# Editing an antibody Fv against a tail assembly chaperone

The target is a tail assembly chaperone E/41/14-like protein from Actinomycetes.

Target sequence, possibly a single domain of the protein: MLTLKITGDNGFDDEVTAKPRHVLLFERVSGIPFSQLEDGISMANLYQLGHLVMKMTHPDVTPMKLSEFEETFDVLPVGGEQEPDPGHAGA

Starting Fv, numbered sequentially along each chain: VH: EVQLVQSGAEVKKPGESLKISCKGSGYDFTKNPIGWVRQMPGKGLEWMGDIRLRLSYIYYSEKFKVQVTISADKSISTAYLQWSSLKASDTAMYYCARLEYHGSWYLAYWGQGTLVTVSS VL: DIVMTQTPLSLSVTPGQPASISCRSSQSLLDDYGTDNLHWYLQKPGQSPQLLIYEVSNRAEGVPDRFSGSGSGTDFTLKISRVEAEDVGVYYCMQSEDKPLTFGQGTKVEIK

All structures and binding outcomes here are computational predictions, and none has been measured.

## 1. VH R54L and VL D31Y

With VH R54L and VL D31Y, predicted binding is far weaker than for the starting design, which remains the running best. VH R54 forms a salt bridge with target D60 that leucine cannot make, while VL D31 only grazes target K55. The mutant cannot be placed reliably on the target, and neither edit can be singled out.

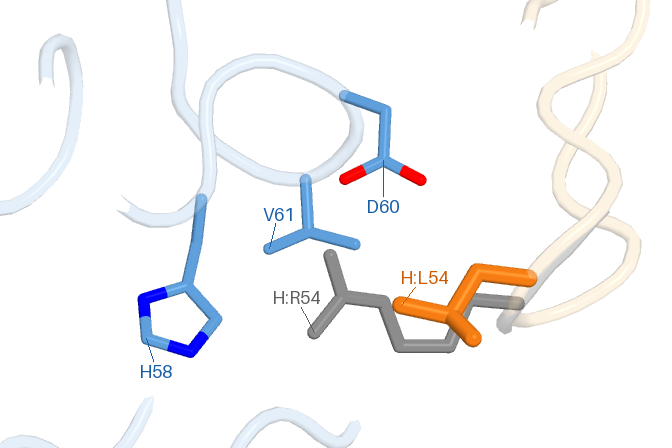
VH R54L is shown with the old side chain in gray, the new one in orange, and target H58, D60 and V61 in blue. Dashes in these pictures mark polar contacts in a single prediction; only those that persist from model to model count as bonds in the text.

## 2. VH Y101K and VL D31Y

Pairing VH Y101K with VL D31Y sends computed binding sharply down. The VH Y101 ring lies against target K55 and P59, where a lysine would bring like charges together. Repulsion is plausible, but the mutant's binding mode is uncertain and VL D31Y may contribute.

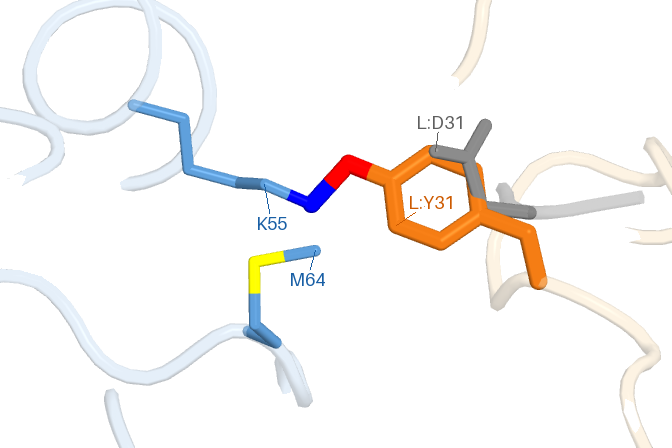
VL D31Y is shown with target K55 and M64.

## 3. VH P33Y and VH R54Y

VH P33Y with VH R54Y makes predicted binding much weaker. Both original residues face target D60, the proline brushing it and the arginine pairing with its charge. Tyrosines remove that pairing and may crowd the site, although no dependable structure shows this.

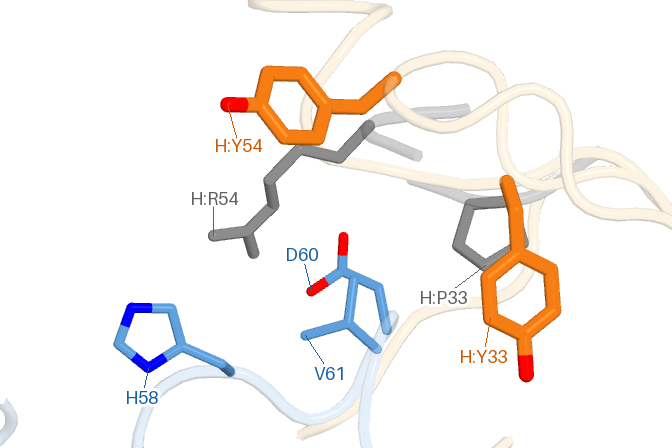
VH P33Y and R54Y are shown near target H58, D60 and V61, with the mutant laid onto the earlier design's pose.

## 4. VH L55I and VH Y101F

Computed binding is essentially unchanged by VH L55I and VH Y101F, and neither is kept. The isoleucine holds on to target V61 but trades F12 for N10. The phenylalanine still covers target K55 and P59 and also meets M56, suggesting that the tyrosine hydroxyl is dispensable.

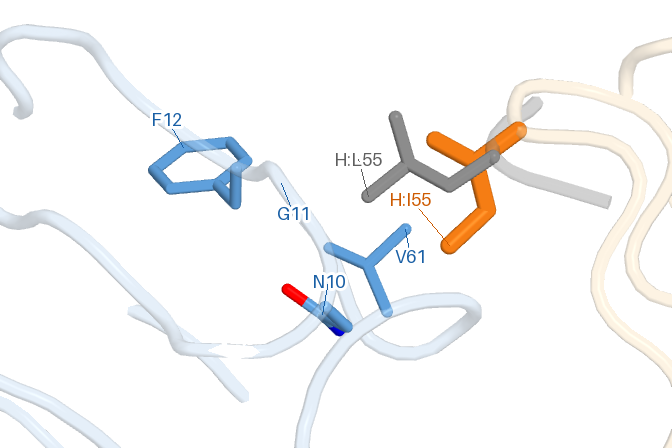
VH L55I is shown with target N10, G11, F12 and V61.

## 5. VH P33M and VH Y57F

The mutant carrying VH P33M and VH Y57F has weaker predicted binding. In the running best, VH P33 skims target D60 and VH Y57 rests on target N10. The edits remove a backbone constraint and a hydroxyl, but the modelled complex is too uncertain to show which matters.

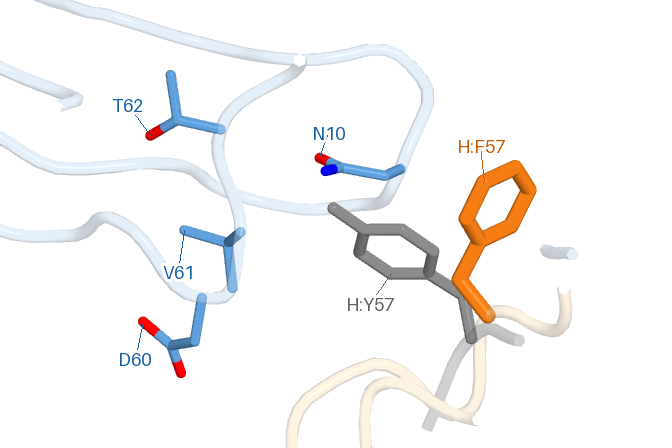
VH Y57F is shown with target N10, D60, V61 and T62.

## 6. VH R54L and VL S96N

Computed binding goes down with VH R54L and VL S96N. The leucine touches target D60 without the salt bridge, and VH R52 loses its hydrogen bond to that residue's backbone. A new salt bridge from VL D31 to target K55 does not compensate. Since VL position 96 hardly meets target M64 before or after, the disruption around D60 is the likelier cause.

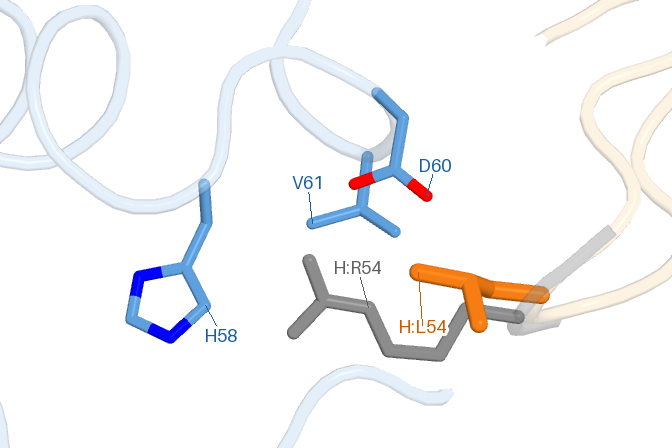
VH R54L is shown beside target H58, D60 and V61.

## 7. VL E97N

VL E97N leaves predicted binding about level and is not retained. The salt bridge to target K65 gives way to a backbone hydrogen bond, while VL K99 gains contact with target M64. These gains may offset the lost charge pair.

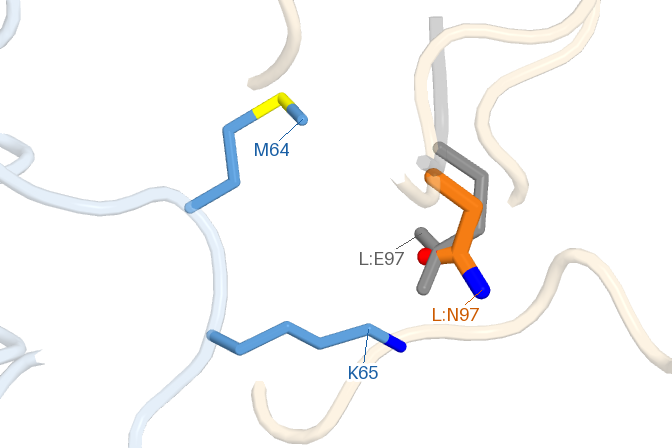
VL E97N is shown with target M64 and K65.

## 8. VH Y101W

After VH Y101W, computed binding holds steady, so tyrosine stays. Tryptophan lies against the same target residues, K55 and P59. Like phenylalanine, it offers a flat face to the lysine's carbon chain and the proline ring.

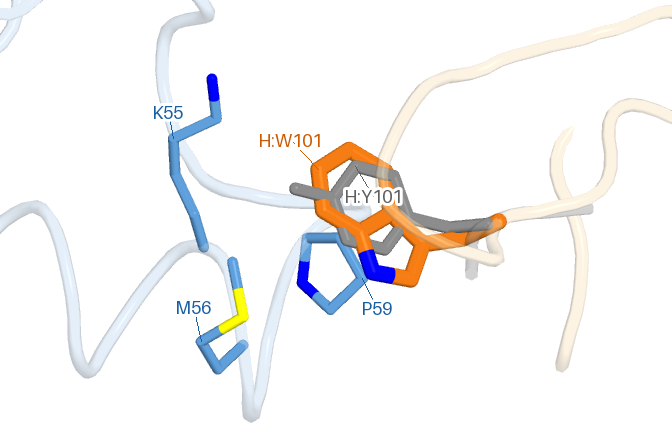
VH Y101W is shown with target K55, M56 and P59.

## 9. VL K99W

Predicted binding is weaker with VL K99W. The lysine's salt bridge to target E68 is exchanged for tryptophan packing against target M64. Here the charge pair appears to be worth more than added nonpolar surface.

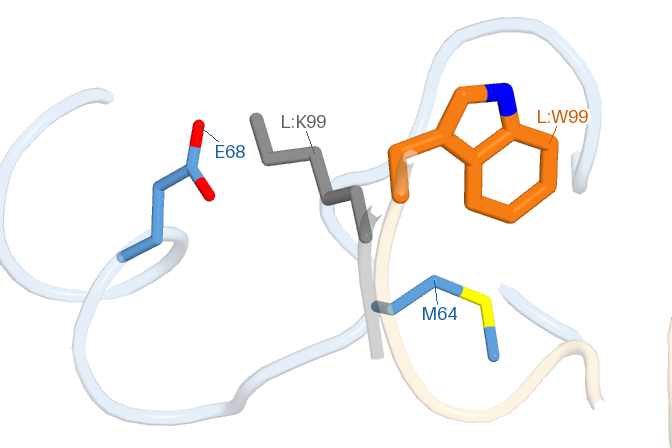
VL K99W is shown with target M64 and E68.

## 10. VH Y57D

VH Y57D makes little difference to computed binding and is set aside. The shorter aspartate nearly loses touch with target N10, while VH P33 settles against target D60. VL K99 also trades its salt bridge to target E68 for contact with M64, so losing that bridge can evidently be tolerated in some settings.

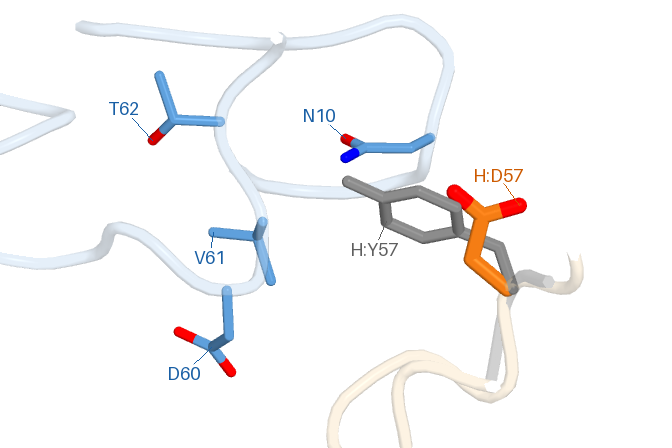
VH Y57D is shown with target N10, D60, V61 and T62.

## 11. VL D98G

Computed binding falls with VL D98G. The aspartate lightly touches target M64 and K65, and the glycine only M64. So small a contact change does not explain the result, though glycine may loosen the CDR-L3 loop.

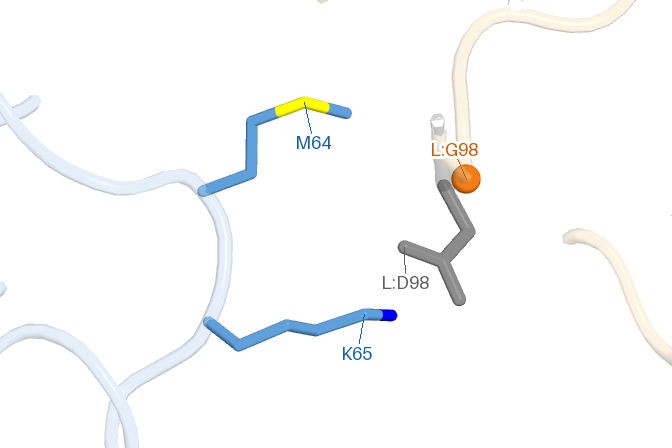
VL D98G is shown with target M64 and K65.

## 12. VH Y101L

VH Y101L gives far weaker predicted binding. The ring that covers target K55 and P59 is gone, and no trustworthy binding mode emerges. Because phenylalanine and tryptophan are tolerated, this position seems to need an aromatic face rather than hydrophobicity alone.

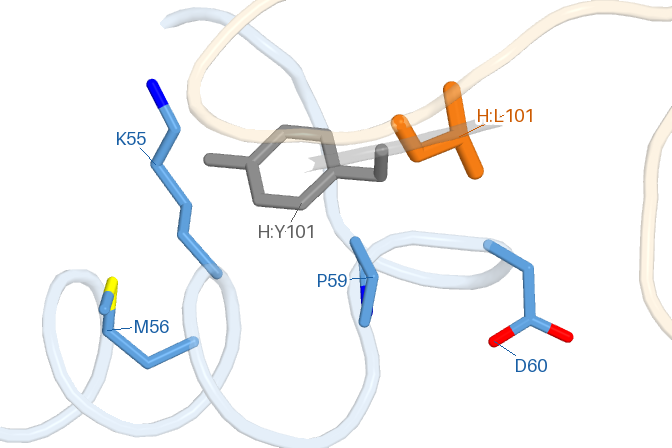
VH Y101L is shown with target K55, M56, P59 and D60.

## 13. VL E97D

With VL E97D, predicted binding is stronger, and this mutant becomes the running best. Glutamate and aspartate both form a salt bridge with target K65, so the contacts do not account for the gain. The shorter side chain may hold the charge in place with less flexibility to lose.

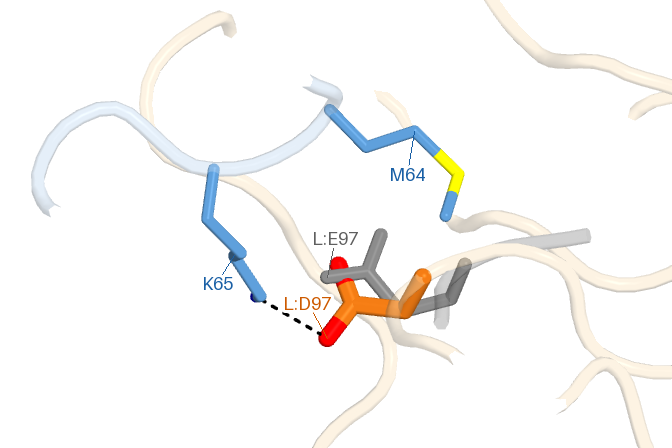
VL E97D is shown with target M64 and K65.

## 14. VL D32L and VL G34L

Adding VL D32L and VL G34L raises computed binding, and both join VL E97D in the running best. Previously, VL D32 scarcely reaches target V29 and L66, and VL G34 scarcely reaches V29. Now VL L32 sits against target L66 and VL L34 against target V29. Covering these nonpolar helix residues probably helps, though each leucine's share is unknown.

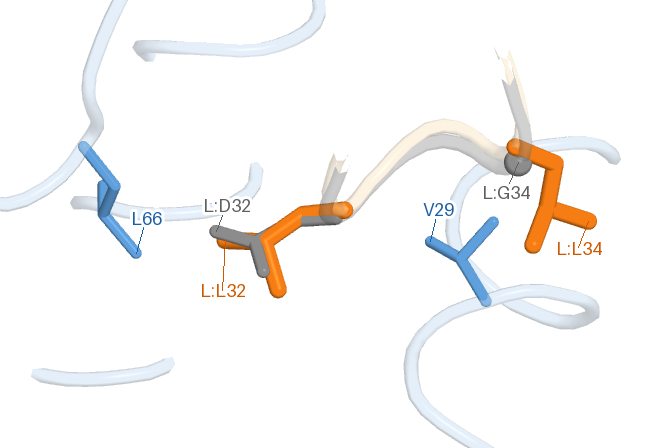
VL D32L and G34L are shown with target V29 and L66.

## 15. VH L55V and VL L32E

VH L55V with VL L32E weakens predicted binding relative to the new running best. There, VH L55 spans target N10, G11, F12 and V61, whereas valine reaches only V61. The glutamate hydrogen-bonds to the backbone of target L66 in place of the leucine's nonpolar packing. Either loss could matter, and neither edit is kept.

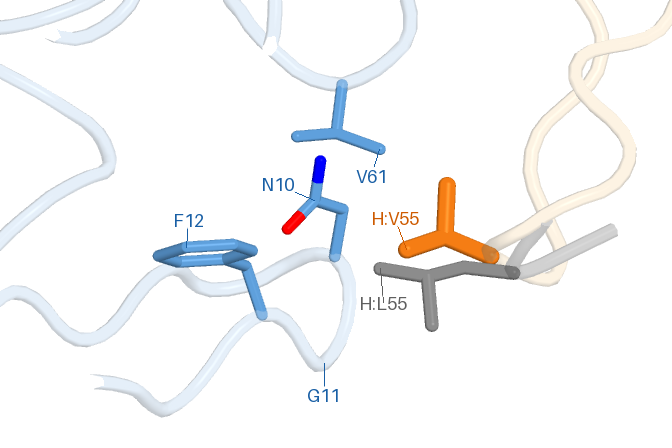
VH L55V is shown with target N10, G11, F12 and V61.

## 16. VH L55V and VH G103K

Computed binding stays about the same with VH L55V and VH G103K, so the running best stands. The valine meets target N10 and V61, while VH position 103 makes no lasting contact as either glycine or lysine. Tolerance of valine here points to VL L32E as the likelier liability in the previous mutant, without isolating it.

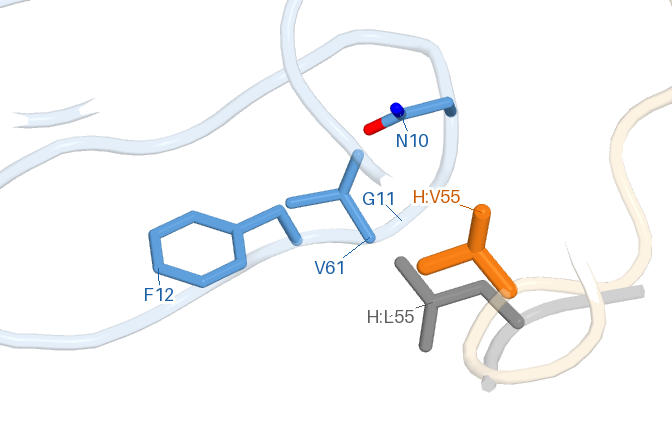
VH L55V is shown in this mutant beside target N10, G11, F12 and V61.

## The final design and what the target favors

The overall best carries VL D32L, G34L and E97D. Its modelled interface is confident, and its predicted binding is far stronger than the starting design's.

Final sequence: VH: EVQLVQSGAEVKKPGESLKISCKGSGYDFTKNPIGWVRQMPGKGLEWMGDIRLRLSYIYYSEKFKVQVTISADKSISTAYLQWSSLKASDTAMYYCARLEYHGSWYLAYWGQGTLVTVSS VL: DIVMTQTPLSLSVTPGQPASISCRSSQSLLDLYLTDNLHWYLQKPGQSPQLLIYEVSNRAEGVPDRFSGSGSGTDFTLKISRVEAEDVGVYYCMQSDDKPLTFGQGTKVEIK

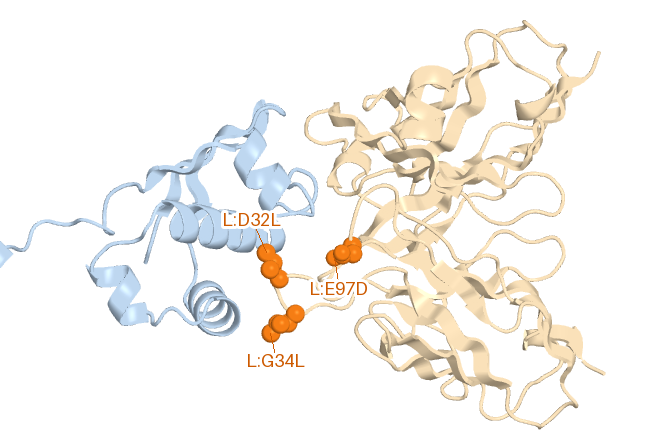
The whole final complex shows the target in pale blue and the binder in pale orange, with side chains that differ from the start as orange spheres.

The predictions favor a binder that matches the charges in and beside the target's H58 to K65 loop. Target D60 takes a salt bridge from VH R54 and a backbone hydrogen bond from VH R52. Target K65 pairs with an acid at VL 97, preferably aspartate, and target E68 with VL K99.

They also favor an aromatic ring at VH 101 over target K55 and P59, and leucines at VL 32 and 34 against target L66 and V29. VH W105 covers target P59, D60 and M64, and VL Y33 lies among target V29, H51, L52 and K55, but these two, like VH R52, are never varied. VH 55 and 57 appear more forgiving, the first accepting other branched nonpolar side chains and the second even aspartate.

The predictions argue against a nonaromatic residue at VH 101, glycine at VL 98 and tryptophan at VL 99. Replacing VH R54 or P33, or placing tyrosine at VL 31 or glutamate at VL 32, also accompanies weaker predicted binding, though each is seen only alongside another edit.